# Substitutions in a minibinder against a Thermotogales DUF721 protein

A phenylalanine, the second of an adjacent pair, lay among the helical leucines, isoleucines and valine of the binding site on the DUF721 domain-containing protein from Thermotogales. A 68-residue minibinder met this surface mainly through its helices 1 and 3. Every structure and binding verdict here came from computation, not experiment.

Target sequence: MLTLKNAIKELSRTNSFFQKVYFLSILSEKSQEIFGQIIAKHIKFIEYKEGTLSIECDDCIWASEIRKMSRQIKKRIYNIVQIKVDKIIVSC

Starting binder sequence: QQLMIEFIIELLSVESLKEAKKAFKKASKKFEKALKEAKKKGSKKYEELKKEHKMMTSFFEELVKKLQ

In silico complex, binder last:
Amino acid sequence: MLTLKNAIKELSRTNSFFQKVYFLSILSEKSQEIFGQIIAKHIKFIEYKEGTLSIECDDCIWASEIRKMSRQIKKRIYNIVQIKVDKIIVSC
Amino acid sequence: QQLMIEFIIELLSVESLKEAKKAFKKASKKFEKALKEAKKKGSKKYEELKKEHKMMTSFFEELVKKLQ
């Protein structure tokens, strides 16, 4: 049985660009669960490549908070969306 | 790329092909607007946006094909 969600997931696997976009879309959808309500409002997901997740913040204060919590954030990402992130790069 | 992420998020939130077609039309209009602005400003992003718009269109065509 092919649902819309399953079709999107399957098509996204056929192209590395869409694999990235799909993953970043899921992260964006779950950002409050991963980062908390406050930090989630101040971030943008820029890139995911070879285990490295790149995040842009609108203020360096939030970038600093994310760097302090990076181990915890990696764990939450794995638990919530089941994708392993080896390194988080944060820019502001 | 943010326009593409927004499109995929909206697609994941809808339950029907009718709603998915609506989401595609909405995203396509946003891409067309962004392309006009990039062309007007001579932005380096114009070619990237054009490529992403074509990729979005191809992705959606394949999605419709799978659901039929």
């Amino acid at each position: 049985m092919l649902t819309l969600k399953n079709a999107i997931k399957e098509l996204s696997r056929t192209n590395s660009f869409f694999q990235k976009v799909y993953f970043l879309s899921i992260l964006s959808e779950k950002s409050q669960e991963i980062f908390g309500q406050i930090i989630a409002k101040h971030i943008k997901f820029i890139e995911y490549k070879e285990g490295t997740l790149s995040i842009e913040c609108d203020d360096c204060i939030w970038a600093s908070e994310i760097r302090k919590m990076s181990r915890q954030i990696k764990k939450r990402i794995y638990n919530i969306v089941q994708i392993k992130v080896d390194k988080i790069i944060v820019s502001c | 790329q943010q326009l593409m992420i927004e499109f995929i998020i909206e697609l994941l939130s809808v339950e029907s092909l009718k709603e998915a077609k609506k989401a595609f039309k909405k995203a396509s209009k946003k891409f067309e607007k962004a392309l006009k602005e990039a062309k007007k400003k001579g932005s380096k992003k114009y070619e990237e946006l054009k490529k992403e718009h074509k990729m979005m269109t191809s992705f959606f065509e394949e999605l419709v094909k799978k659901l039929q």

Each round made substitutions in the template, meaning the best design so far, and was judged against it. Substituted residues always belonged to the binder.

Round 1. Gln2Arg left predicted binding about the same. At the start of helix 1, the glutamine had only grazed target Lys44 and Phe45, and the longer, positively charged arginine found no lasting partner. The starting design remained the template.

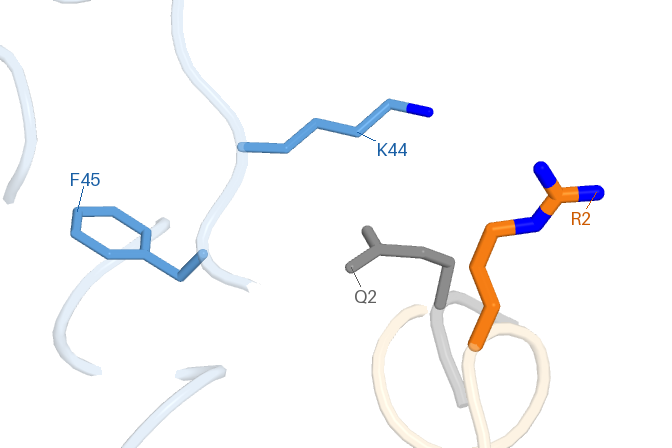
Gln2Arg beside target Lys44 and Phe45, with the old side chain in gray, the new one in orange and target residues in blue. The close-ups each come from a single predicted structure, whose polar contacts are dashed; the description keeps to bonds found in a majority of the models.

Round 2. Ile8Met + Lys66Met outperformed the template in silico. In helix 1, Met8 kept the isoleucine's contacts with target Val21 and Ser25 and also reached target Ile8 and Tyr22. In helix 3, Lys66 had rested on target Leu11; Met66 added target Leu2 and Ala7, and binder Leu67 also met Leu2. Flexible, nonpolar methionines probably suited these largely hydrophobic patches, though neither was tested alone. Both were carried forward.

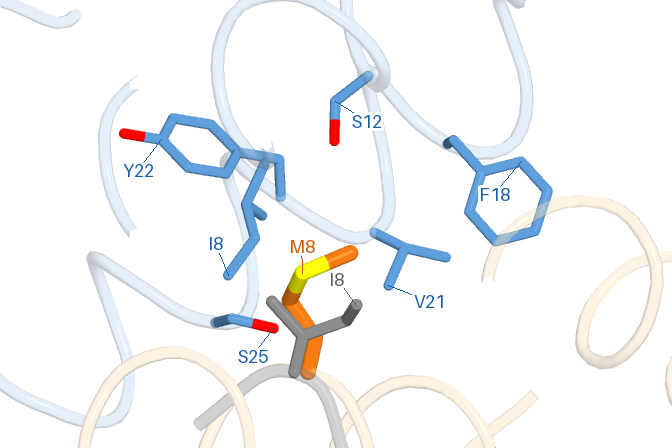
Ile8Met among target Ile8, Ser12, Phe18, Val21, Tyr22 and Ser25.

Round 3. Leu11Phe + Met55Ile made the design far less likely to bind, by the model, and was dropped. Position 11 in helix 1 still lay against target Ile8, and position 55 in helix 3 against target Phe17 and Phe18, so the contacts did not explain the loss. The bulkier ring or the branched isoleucine may have fitted poorly.

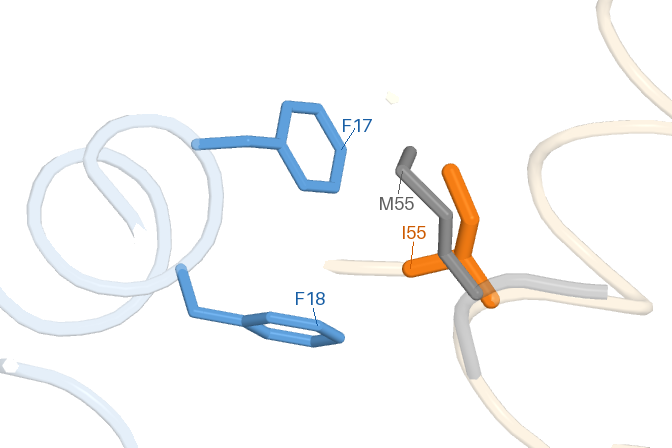
Met55Ile next to target Phe17 and Phe18.

Round 4. Ile5Leu + Phe59Leu was predicted to weaken binding and was not kept. In helix 1, Leu5 touched target Val21, Leu24 and Ser25, whereas Ile5 had combined contact with Leu24 and a backbone hydrogen bond to Ser25. In helix 3, Leu59 held target Phe18 but lost target Leu11, and binder Glu52 left target Phe17. The missing bond or the smaller side chain at 59 may have outweighed new contacts elsewhere.

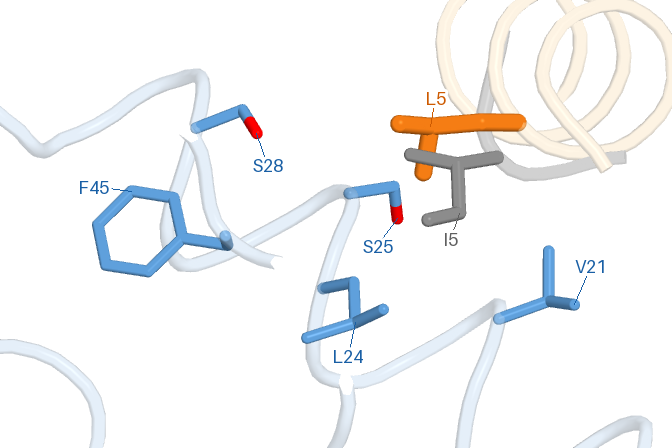
Ile5Leu with target Val21, Leu24, Ser25, Ser28 and Phe45.

Round 5. Leu12Arg was predicted to strengthen binding. The helix 1 leucine had leaned on target Ile8 and Tyr22. Arginine kept Tyr22, reached target Ile26, and formed a salt bridge with target Glu29, a hydrogen bond to target Ser25 and a backbone hydrogen bond to target Lys5. Elsewhere, binder Gln2 bonded to the backbone of target Phe45 and binder Ile9 met target Ser28, while binder Met8 lost target Ile8. Arginine plausibly suited this spot because its stem could lie on nonpolar surface while its charged tip reached the acid. It joined the template.

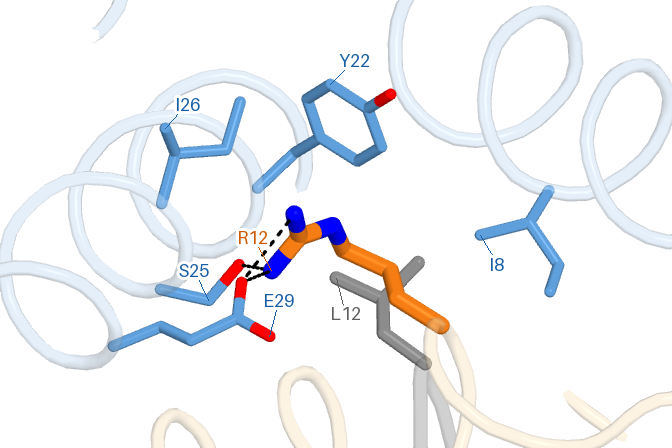
Leu12Arg among target Ile8, Tyr22, Ser25, Ile26 and Glu29.

Round 6. Thr57Ile performed on a par with the template in silico and was not adopted. Neither side chain at this helix 3 position engaged the target steadily, so the added hydrophobic surface presumably had nothing to cover.

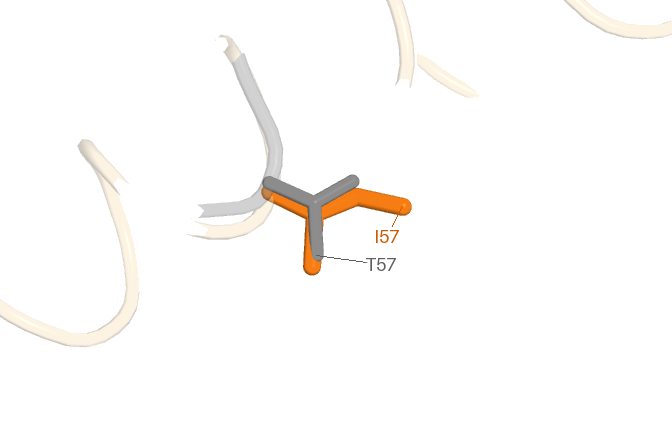
Thr57Ile, with no target residue near enough to draw.

Round 7. Leu11Ala + Glu62Phe underperformed in silico, and the template stood. Binder Leu11 had sat against target Ile8, but alanine only brushed that residue and target Leu4. In helix 3, Phe62 touched target Leu11 as the glutamate had. Binder Ile9 also lost target Ser28 and Glu29. Thinner packing along helix 1 was a plausible cause, although Phe62 could have contributed.

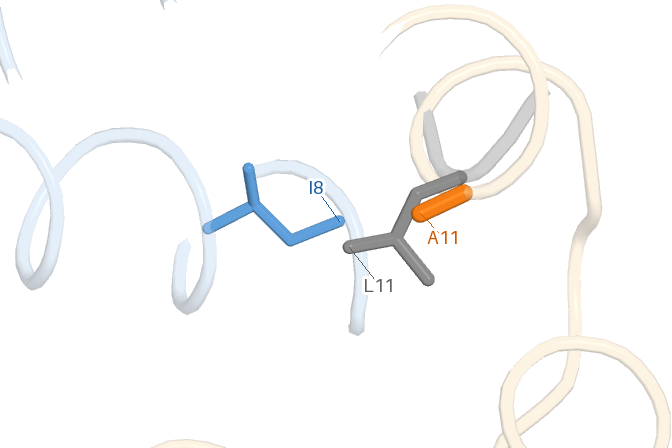
Binder Leu11Ala opposite target Ile8.

Round 8. With Ile9Asn, the design was less likely to bind, by the model. The helix 1 isoleucine had spanned target Ser25, Ser28 and Glu29; asparagine reached only Ser25, and binder Leu63 lost target Leu4. Although its target neighbours were polar, position 9 seemed to need nonpolar bulk, and asparagine is also a poorer helix former. Ile9 stayed.

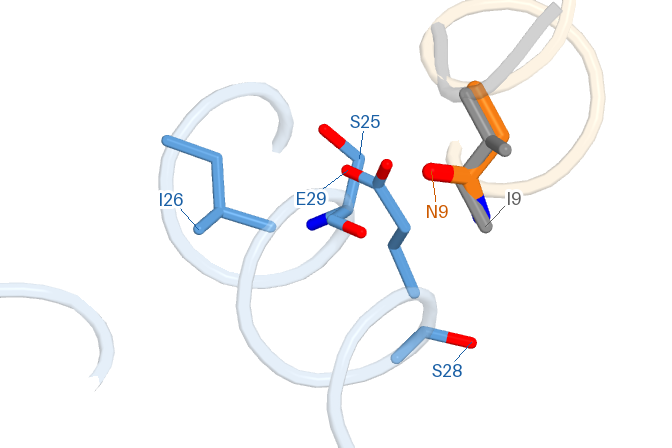
Ile9Asn facing target Ser25, Ile26, Ser28 and Glu29.

Round 9. For Arg12Gln + Glu62Phe, the prediction was weaker binding, and neither was kept. Gln12 contacted target Ile8 and Tyr22 and still bonded to target Ser25, but lost the arginine's links to target Lys5, Ile26 and Glu29. Phe62 stayed on target Leu11, and binder Ile9 again lost target Ser28 and Glu29. Removing the salt bridge probably mattered, but Glu62Phe, shared with round 7, could not be excluded.

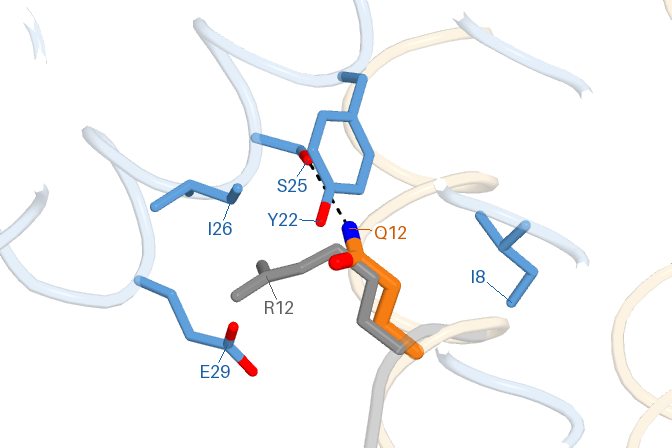
Arg12Gln with target Ile8, Tyr22, Ser25, Ile26 and Glu29.

Round 10. Ser13Ala + Ser58Ile made no appreciable difference to predicted binding. Position 13 in helix 1 skimmed target Lys5 with either side chain, and position 58 in helix 3 had no stable partner before or after. Both appeared peripheral, and the template kept its serines.

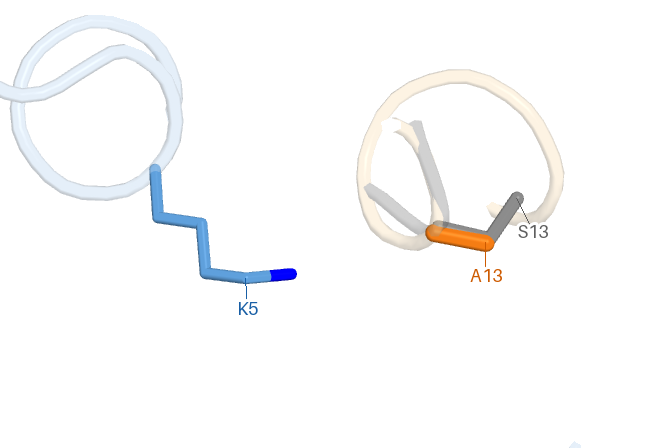
Ser13Ala near target Lys5.

Round 11. Phe59Trp + Glu62Asp was about as likely to bind as the template, by the model, and did not replace it. Tryptophan covered target Leu11 and Phe18 as phenylalanine had, and the shorter acid still touched target Leu11. Binder Leu63 traded target Leu4 for target Leu11. The site apparently had room for a larger ring, with no evident benefit in this pairing.

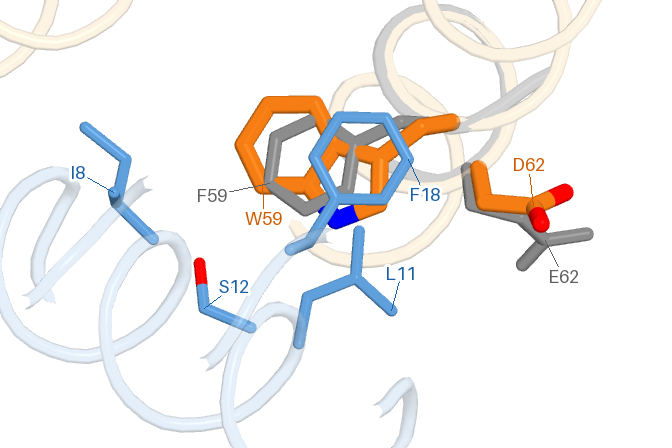
Phe59Trp + Glu62Asp beside target Ile8, Leu11, Ser12 and Phe18.

Round 12. Glu15Ile + Phe59Met underperformed the template in silico and was set aside. Loop position 15 remained at the fringe of target Leu4, and Met59 retained target Leu11 and Phe18, so the contacts gave no clear explanation. Together with rounds 4 and 11, the result suggested that a broad ring at 59 fitted better than an aliphatic chain, though Ile15 may have played a part.

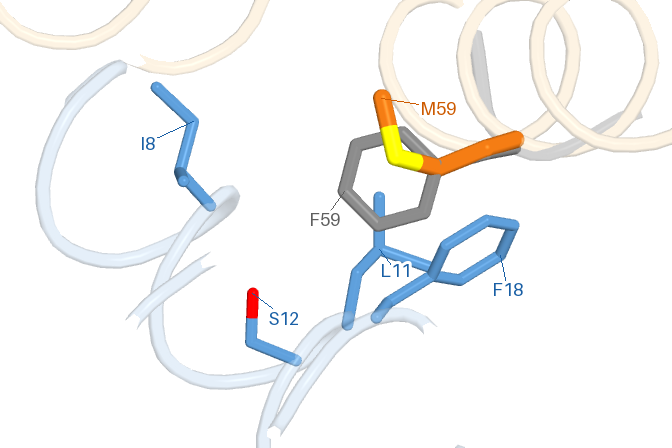
Phe59Met with target Ile8, Leu11, Ser12 and Phe18.

Round 13. His53Asn was essentially neutral in silico, leaving the template unchanged. Neither residue at this helix 3 position made a persistent target contact. Binder Ile9 lost target Ser28, which suggested that this contact alone mattered little.

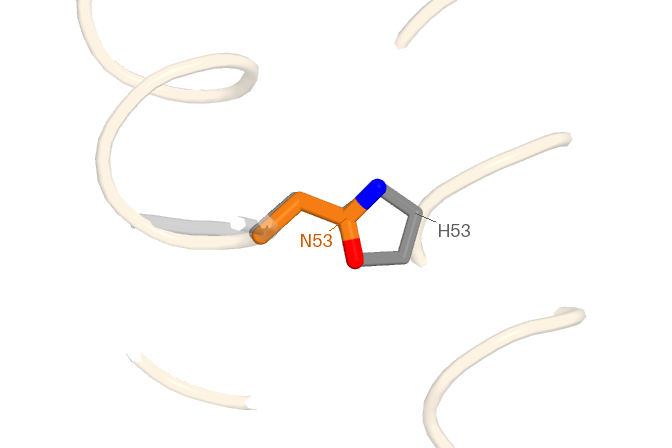
His53Asn, with no target residue within drawing distance.

Round 14. Leu11Asn + Phe59Tyr was predicted to weaken binding greatly and was discarded. Binder Leu11 had covered target Ile8, and Phe59 target Leu11 and Phe18. The variant could not be placed reliably on the target, so its contacts were unknown. Both substitutions brought polar groups to a hydrophobic patch, where burying them may have been costly, but their effects could not be separated.

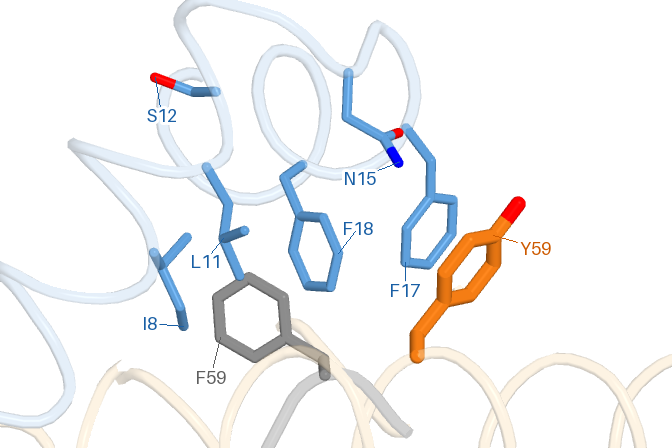
Phe59Tyr with target Ile8, Leu11, Ser12, Asn15, Phe17 and Phe18.

Round 15. Ile9Ser lowered the likelihood of binding, by the model. Where isoleucine had stretched across target Ser25, Ser28 and Glu29, serine scarcely reached Ser25. As with asparagine, a smaller polar side chain seemed unable to cover this stretch of helix, and the template kept Ile9.

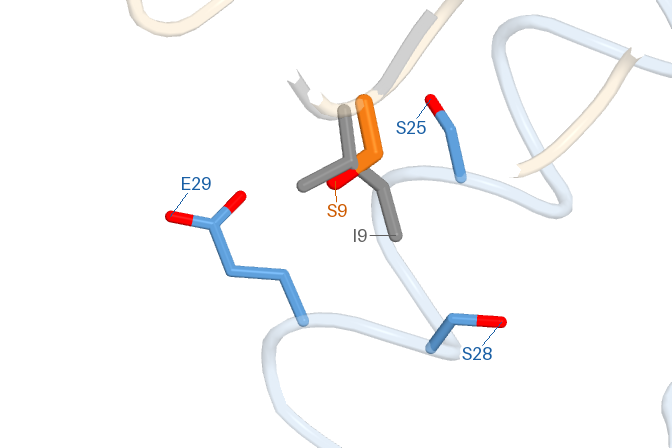
Ile9Ser opposite target Ser25, Ser28 and Glu29.

Round 16. Glu62Ser roughly matched the template in silico and was not taken up. Serine touched target Leu11 just as glutamate had, implying that neither the charge nor the length was needed there.

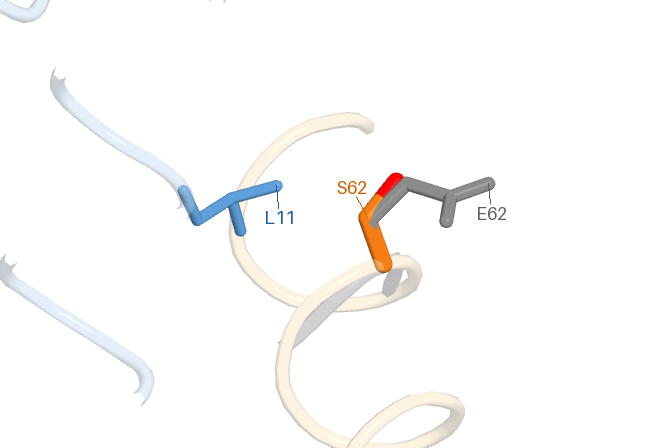
Glu62Ser beside target Leu11.

Round 17. After Glu62Asn, predicted binding was little changed, and the template stood. The neutral amide preserved the contact with target Leu11. Alongside aspartate and serine, it pointed to a position tolerant of various polar side chains.

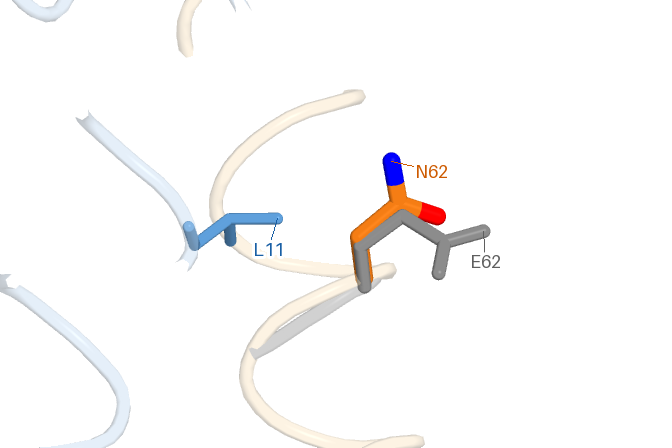
Glu62Asn next to target Leu11.

Round 18. Ser13Tyr underperformed in silico and was not retained. Serine had only grazed target Lys5, whereas tyrosine lay against target Glu29 and hydrogen-bonded to it. Binder Val14 gained target Leu4, but binder Ile9 lost target Ser28 and Glu29. The ring may have displaced packing worth more than its new bond.

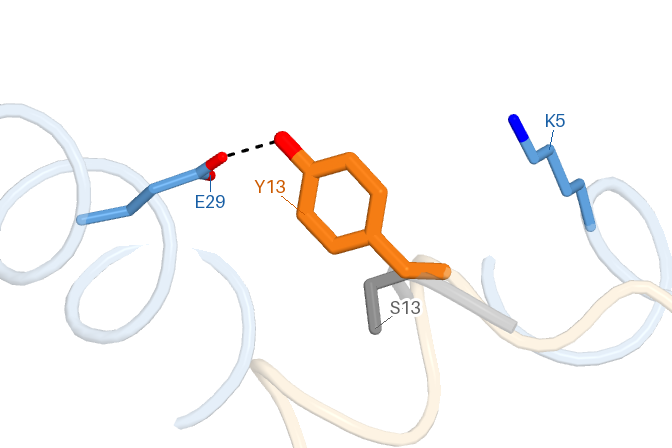
Ser13Tyr with target Lys5 and Glu29.

The best design overall was the template from round 5, carrying Ile8Met + Leu12Arg + Lys66Met. By the model, it was far more likely to bind than the starting design, and its interface was predicted with confidence.

Final binder sequence: QQLMIEFMIELRSVESLKEAKKAFKKASKKFEKALKEAKKKGSKKYEELKKEHKMMTSFFEELVKMLQ

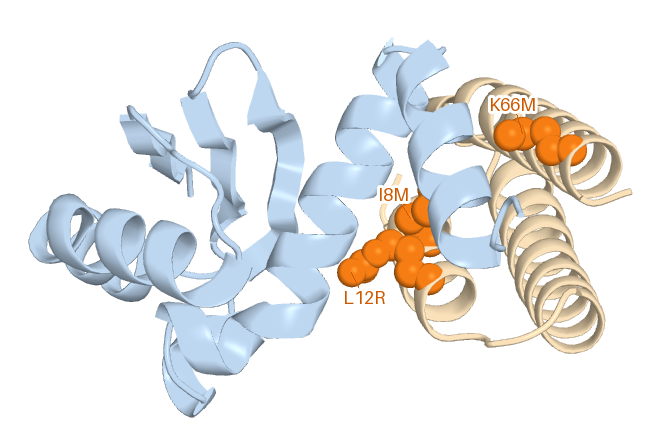
The whole final complex, with the target in pale blue, the binder in pale orange and the side chains from Ile8Met + Leu12Arg + Lys66Met as orange spheres.

The predictions favored a broad hydrophobic face on two helices. In helix 1, binder Met4, Ile5, Met8 and Leu11 covered target Ile8 and the surface from Phe17 to Ser25. In helix 3, binder Met55 and Phe59 met the target's phenylalanine pair, while Leu63, Met66 and Leu67 covered the target's nonpolar residues from Leu2 to Leu11. Methionines at binder positions 8 and 66 were favored as a pair. At the polar edge around target Ser25 and Glu29, the model preferred isoleucine's bulk at position 9 and arginine's reach and charge at 12, each supported by single substitutions.

The predictions argued against small polar residues at binder position 9 and tyrosine at 13. On the less direct evidence of paired substitutions, they favored keeping leucine at 11 and phenylalanine or tryptophan at 59, and avoiding phenylalanine at 62. Polar replacements at 62, and the substitutions tried at 2, 53, 57 and 58, were tolerated but offered no predicted gain.